# Reshaping a nanobody against a DUF4363 family protein

The nanobody covered a largely helical surface of its target, a DUF4363 family protein from Bacillaceae, where polar and acidic side chains surrounded an exposed leucine. All structures here were predicted, and the binding outcomes were computed from them rather than measured.

Target sequence: MLKRLFQIMVIMSLITGCSATKETKETFHDQLSQLELSVNTGDWKQAKEQVKKIKKQYDRDLWKMQLLGEDNVYDMIPTSINQLKAAVKTQNRDEIIKQMETIKSYLSAIFGNQNK

Starting nanobody: DVQLVESGGGSVQAGGSLRLSCAASGRTSSLKYMAWFRQAPGKEREFVVAILLSSGSASYADSVKGRFTISVDNAKDTVYLQMNSLKPEDTAVYYCAANGSGAFRLEEMAYWGLGTQVTVSS

Co-folded model of the target and the binder:
């Protein structure tokens, strides 16, 4: 009886977690698109601020990624964010694109490719 | 497969305002970014503003910050450029541009309008 009720609560949490993780993935993709806009328009002040927002969003949402049970993938994101920060400081557009795509790949591994 | 039509150009005295529109038609669901460029006589085409259609986030050239405002309507098929405190140096043909999926690149915008003339007299 208690075991069944606990299993039902875990299933309900997973369903709620899937909706929250889809929103989290979409938020990160939108922030990466905003960075792309800033970089491609040459707004380097805005680009630096956008990288800070991406880092803060990662820190805020890390617990969700840890709940999904992914091994090392979520731990690789901070390294890519740091490399992205450095690339923005040096205005290295090729490295920025590379690191953005790397982060998108990690997000897809964690949250699945729910986007069209 | 996407067509862009600008409107709202015209003549105005310095200090005046104009509002440009760019209506997209065709396969507009694939569009991700829209932008305005301008080209004054004898000059290279220059970037004015771009907007991410999904969020309304925008990036402006320094020369227009604080004076120009871009917006997207609810259908996200039309963007507007509100141009306030116009100066004679804003005189140009204004072009709407758009890009779809993939990386946004200013130099490689996929779709272009024919342009609308804006003239600001002193």

Residues are numbered sequentially along each chain, without an antibody numbering scheme. Each candidate carried substitutions in the template, the best nanobody so far.

## Candidate 1

Ser59 was changed to Asn, Gly102 to Ser and Phe104 to Tyr. Ser59 had hydrogen-bonded to target Thr41, Gly102 had grazed target Glu36, and Phe104 had rested against target Glu36, Leu37 and Asn40.

Predicted affinity fell sharply, and no reliable complex emerged. The longer Asn or the added tyrosine hydroxyl may have disturbed a close fit.

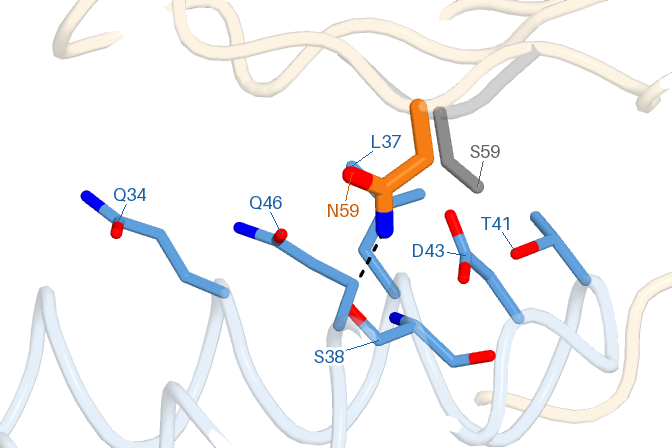
Ser59 to Asn near target Leu37, Thr41 and Gln46, with the old side chain gray, the new one orange and target residues blue. Throughout, dashed lines are the polar contacts of just the one model drawn; the text goes by what most predictions agree on, which may be fewer bonds.

## Candidate 2

In CDR2, Ala50 went to Ile, Leu52 to His and Ser55 to Leu. Leu52 had packed against target Ser33 and Gln34, while the other two made only glancing contact.

The combination was computed to be strongly unfavorable. The binder could not be placed with confidence, perhaps because the added bulk crowded the helix.

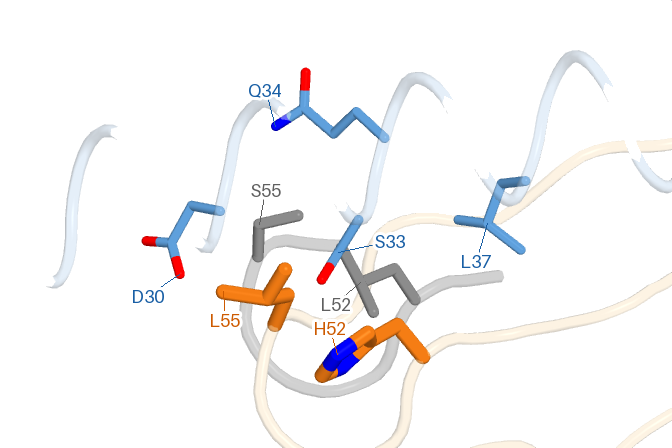
Leu52 to His and Ser55 to Leu beside target Asp30, Ser33 and Gln34.

## Candidate 3

Lys32 to Tyr was paired with Phe104 to Val. Lys32 had hydrogen-bonded to target Ser33, and the Phe104 backbone to target Glu36 and Asn40.

Predicted affinity was far lower, with the pose left uncertain. Valine retains the backbone groups but covers less surface than a ring, so lost packing was one possible cause.

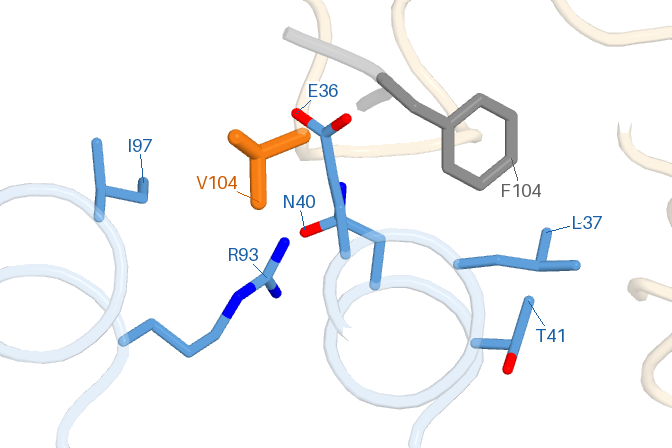
Phe104 to Val, overlaid on the template's pose, near target Glu36, Leu37 and Asn40.

## Candidate 4

The substitutions were Ser57 to Phe, Asn99 to Asp and Gly102 to Tyr. Ser57 had lain against target Gln34, Gly102 had just reached target Glu36, and Asn99 had no lasting contact.

Predicted affinity rose, and this became the template. Phe57 spread across target Gln34, Leu37, Gln46 and Gln50, Tyr102 met target Glu36 and Asn40, and Asp99 stayed unengaged. The rings probably helped by burying the leucine and the carbon-rich stems of its polar neighbors, although no substitution was tested alone.

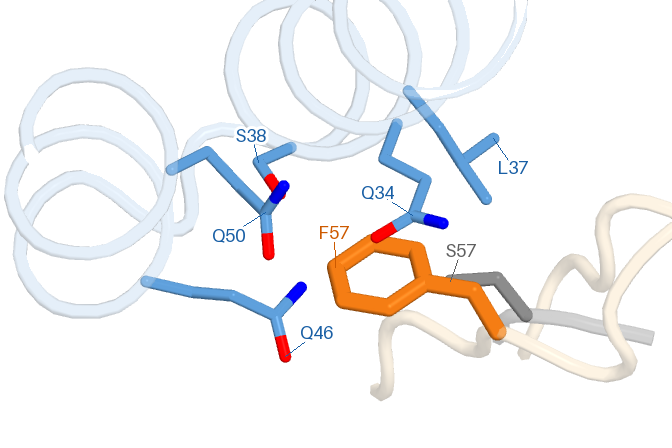
Ser57 to Phe among target Gln34, Leu37, Gln46 and Gln50.

## Candidate 5

Ser55 was changed to Arg, Tyr102 to Phe and Phe104 to Ile. Ser55 had skimmed target Asp30 and Gln34, Tyr102 had covered target Glu36 and Asn40, and Phe104 had by now shifted onto target Ile97.

Predicted affinity decreased greatly, and no dependable pose remained. Arginine might have paired with the aspartate, but any benefit was apparently outweighed by its bulk or by the CDR3 changes.

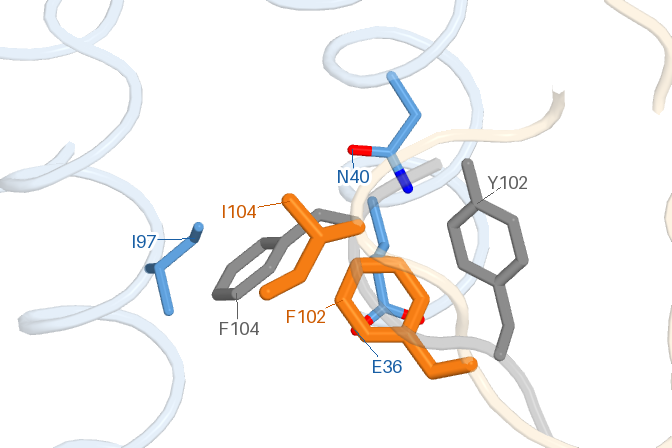
Tyr102 to Phe and Phe104 to Ile with target Glu36, Asn40 and Ile97.

## Candidate 6

Tyr33 to Arg accompanied Ser55 to Thr. Tyr33 had hydrogen-bonded to the target's Glu36 and Ser33 backbone while leaning on its Leu37; Ser55 had made little contact.

Predicted affinity was lower. Arg33 only brushed target Asn40, and binder Lys32 and Ser54 lost their polar links to target Ser33, Glu36 and Asp30. New packing, including Thr55 against target Asp30, did not compensate, suggesting that Tyr33 had supported a wider polar network.

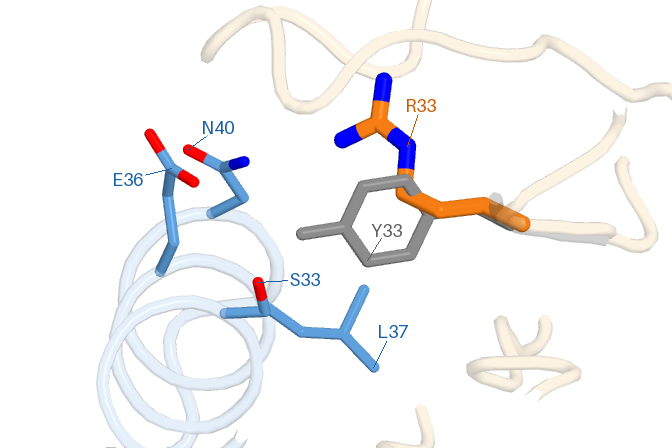
Tyr33 to Arg near target Ser33, Glu36, Leu37 and Asn40.

## Candidate 7

Tyr33 went to Phe, Leu52 to Val and Ala103 to Ser. Tyr33 and Leu52 had both engaged target Ser33, and the Ala103 backbone had hydrogen-bonded to target Asn40.

This set was computed to be highly unfavorable and gave no trustworthy complex. Removing a hydrogen-bonding hydroxyl while shortening the leucine may have loosened the hold on the helix.

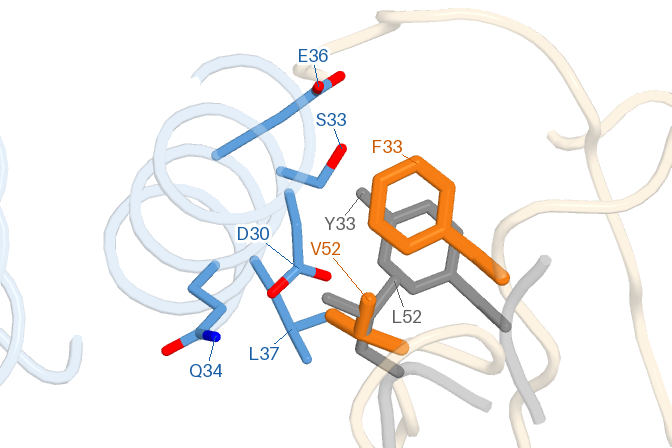
Leu52 to Val and Tyr33 to Phe facing target Ser33, Gln34 and Glu36.

## Candidate 8

This candidate combined Tyr33 to Asp, Ser55 to Tyr and Ala58 to Ile. Tyr33 had bonded to target Glu36 and the Ala58 backbone to target Gln46, while Ser55 had skirted target Asp30.

Predicted affinity fell steeply, leaving the binder's position unresolved. Asp33 would have lacked the ring and could have been repelled by target Glu36.

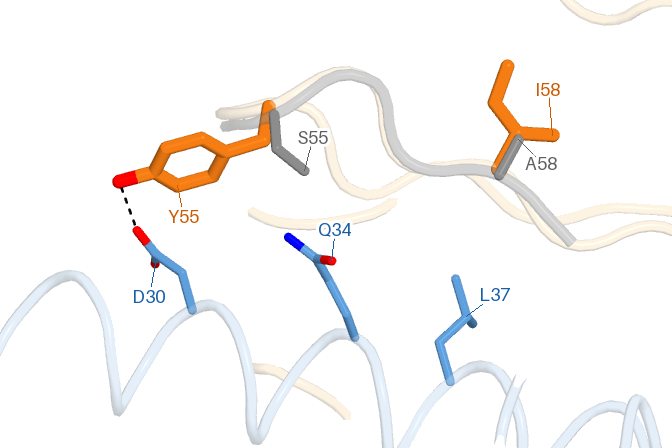
Ser55 to Tyr and Ala58 to Ile with target Asp30, Gln34 and Leu37.

## Candidate 9

Lys32 was changed to Arg and Ser55 to Thr. Lys32 had formed a hydrogen bond with target Ser33 and a salt bridge with target Glu36; Ser55 had scarcely reached target Asp30 and Gln34.

Predicted affinity increased, and both substitutions entered the template. Thr55 packed against target Asp30 and hydrogen-bonded to target Gln34, while Arg32 kept only the serine bond. Binder Phe104 regained target Leu37 and Asn40, although binder Tyr33 lost its bond to target Glu36. Threonine's methyl group plausibly improved the fit, but it had not been enough alongside Arg33 in candidate 6.

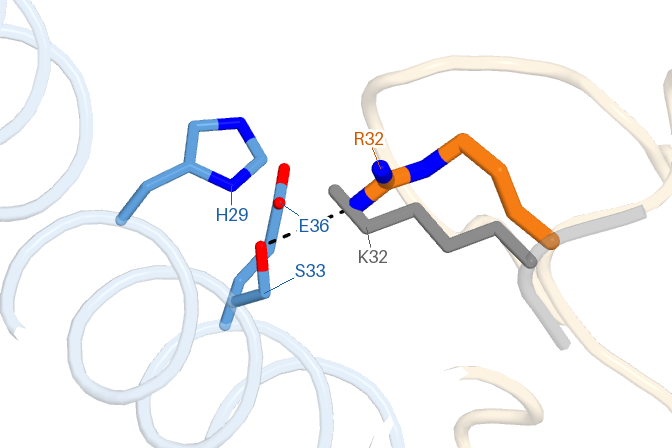
Lys32 to Arg near target His29, Ser33 and Glu36.

## Candidate 10

Arg32 went to Ile, Ser59 to Ala and Tyr102 to Phe. Arg32 had hydrogen-bonded to target Ser33 and Ser59 to target Thr41 and Gln46, while Tyr102 had rested on target His29.

Predicted affinity was much lower, and no convincing arrangement was found. Each substitution removed a hydrogen-bonding group, probably a poor match for so polar a surface.

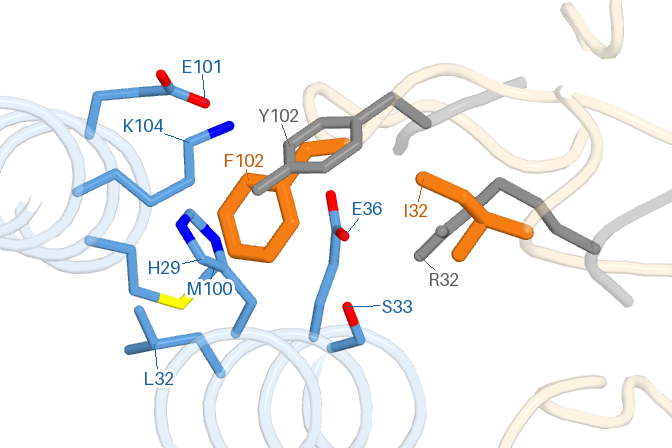
Tyr102 to Phe and Arg32 to Ile beside target His29, Ser33 and Glu36.

## Candidate 11

The substitutions were Phe57 to Ser, Tyr102 to Gly and Phe104 to Leu. Both phenylalanines had touched target Leu37, and Tyr102 had met target His29.

A large decrease in predicted affinity followed. The pose was unreliable, but losing three aromatic rings would likely have left much less surface buried.

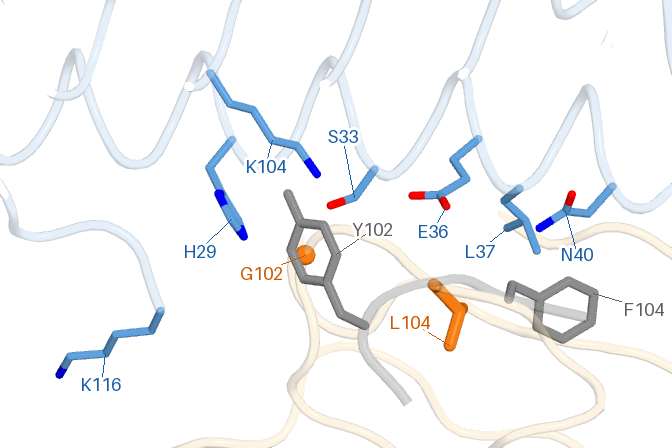
Phe104 to Leu and Tyr102 to Gly near target His29, Leu37 and Asn40.

## Candidate 12

Thr55 was returned to Ser, Phe57 to Ser and Tyr102 to Gly. Thr55 had engaged target Asp30 and Gln34, Phe57 the patch around target Leu37, and Tyr102 target His29.

Predicted affinity fell far, with no credible complex. Only Arg32 and Asp99 distinguished this nanobody from the start, so that pair appeared unable to sustain the earlier gains.

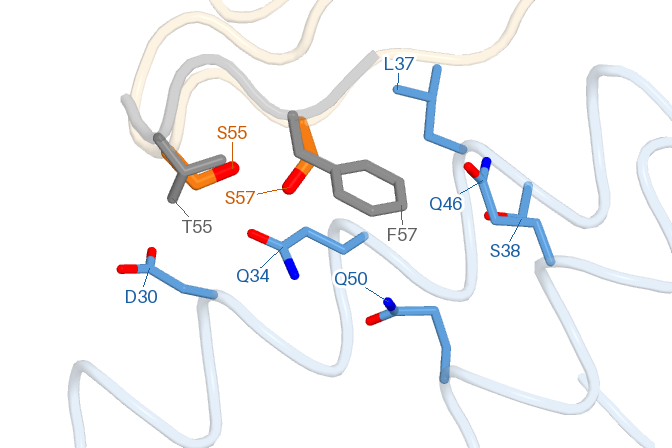
Phe57 to Ser and Thr55 to Ser, superposed on the template's pose, with target Asp30, Gln34 and Leu37.

## Candidate 13

Arg32 was changed to Gly, Phe57 to Ser and Phe104 to Trp. Arg32 had bonded to target Ser33, and the two rings had shared target Leu37.

These changes were computed to be very unfavorable, and the docking was uncertain. A larger ring apparently could not offset two truncated side chains, and may itself have fitted poorly.

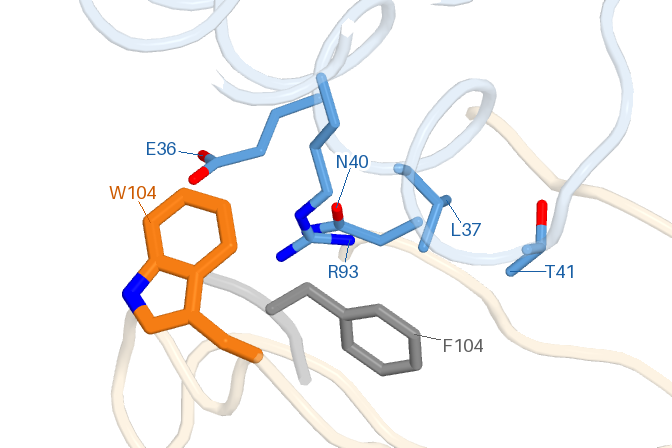
Phe104 to Trp, placed in the template's pose, near target Leu37, Asn40 and Thr41.

## Candidate 14

Ser59 to Tyr was joined by Phe104 to Thr. Both old residues had packed against target Leu37 and Thr41.

Predicted affinity decreased sharply, and no clear binding mode emerged. Tyrosine may have been too large for the serine's niche, and threonine too small to replace a ring.

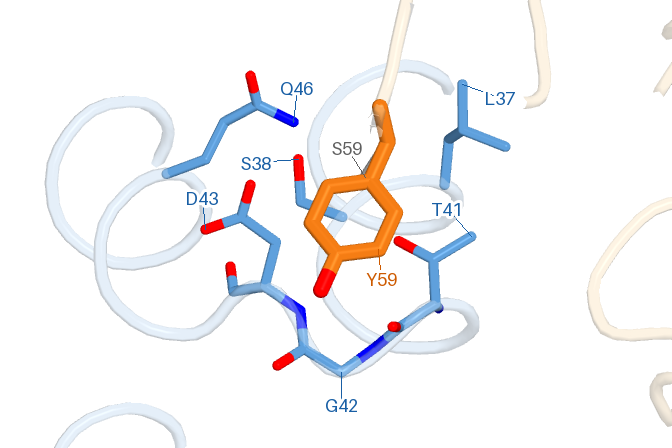
Ser59 to Tyr, overlaid on the template's pose, among target Leu37, Thr41 and Gln46.

## Candidate 15

Ala103 went to Ser and Met109 to Tyr. Ala103 had lightly touched target Glu36, and Met109 had no persistent contact.

The pair was computed to be unfavorable. Ser103 grazed target Glu36 and Asn40, and Tyr109 found no steady partner, so the contacts did not explain the result.

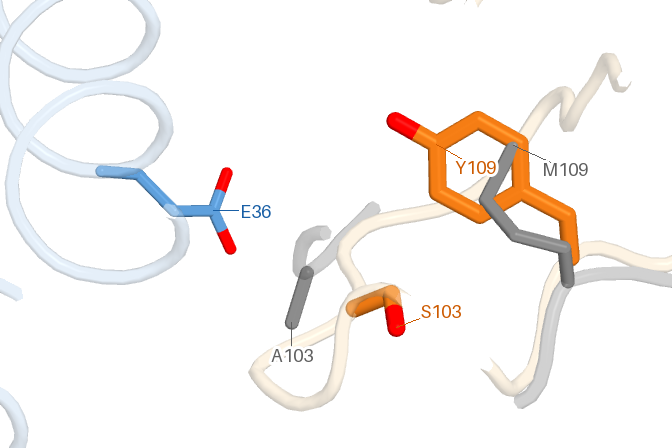
Ala103 to Ser and Met109 to Tyr with target Glu36.

## Candidate 16

This candidate combined Ala50 to Gly, Glu107 to Leu and Met109 to Tyr. Ala50 had brushed target Leu37, and the others had no stable contact in the template.

Predicted affinity was higher, making this the new template. Leu107 packed against target Asn40, while Gly50 and Tyr109 touched the target only lightly. Binder Arg32 gained a hydrogen bond to target His29 and a salt bridge to target Asp30, binder Tyr33 gained a bond to target Ser33, and binder Phe104 left target Leu37 and Asn40. The benefit may therefore have come from a wider resettling of the loops.

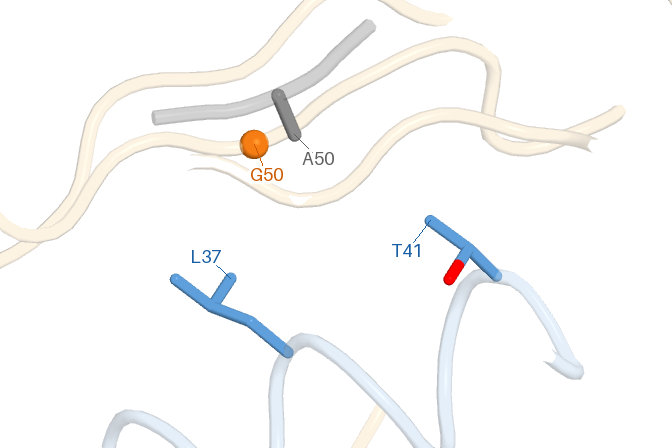
Ala50 to Gly near target Leu37 and Thr41.

## Candidate 17

Tyr33 was changed to Trp, Leu106 to Ile and Leu107 to Gly. Tyr33 had hydrogen-bonded to target Ser33 and Glu36, Leu106 had nestled among target Val39, Arg93 and Ile97, and Leu107 had covered target Asn40.

Predicted affinity fell greatly, and the complex could not be modelled reliably. Loss of the hydroxyl and altered CDR3 packing could both have contributed.

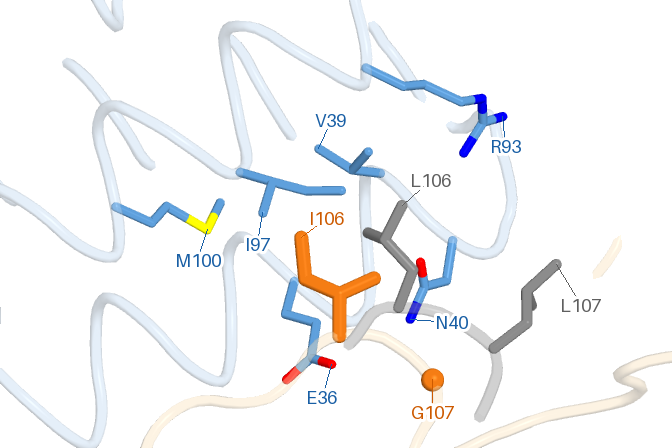
Leu106 to Ile and Leu107 to Gly beside target Val39, Asn40, Arg93 and Ile97.

## What the predictions favored

Candidate 16 was the best design, with far higher predicted affinity than the start. It carried the new residues Arg32, Gly50, Thr55, Phe57, Asp99, Tyr102, Leu107 and Tyr109.

Final nanobody: DVQLVESGGGSVQAGGSLRLSCAASGRTSSLRYMAWFRQAPGKEREFVVGILLSTGFASYADSVKGRFTISVDNAKDTVYLQMNSLKPEDTAVYYCAADGSYAFRLLEYAYWGLGTQVTVSS

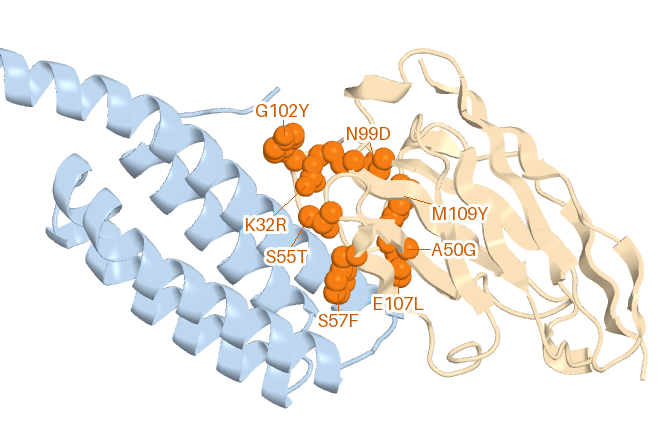
The whole final complex, with the target pale blue, the binder pale orange and side chains differing from the start as orange spheres.

The predictions favored hydrogen-bond donors along the target's polar helix. Binder Arg32, Tyr33, Ser54 and Thr55 served the stretch from target His29 to Glu36, and the small hydroxyl side chain of binder Ser59 suited target Thr41 and Gln46. Framework Lys65 supplied a positive charge opposite target Asp43.

They also favored aromatic and leucine packing around these bonds. Binder Leu52 covered target Ser33 and Gln34, binder Phe57 covered target Leu37 and nearby glutamines, and binder Tyr102 met target His29. Binder Phe104 finally lay against target Leu32 and Met100, and binder Leu106 against target Val39 and Ile97, although the shifting CDR3 contacts made those placements less certain.

Because substitutions always came in groups, these preferences remain inferences. Still, every candidate that replaced binder Tyr33, Leu52, Phe57, Ser59, Tyr102 or Phe104 had lower predicted affinity. The predictions thus favored preserving those rings and hydroxyls, avoiding extra bulk at binder position 59, and adding contact where the binder had little.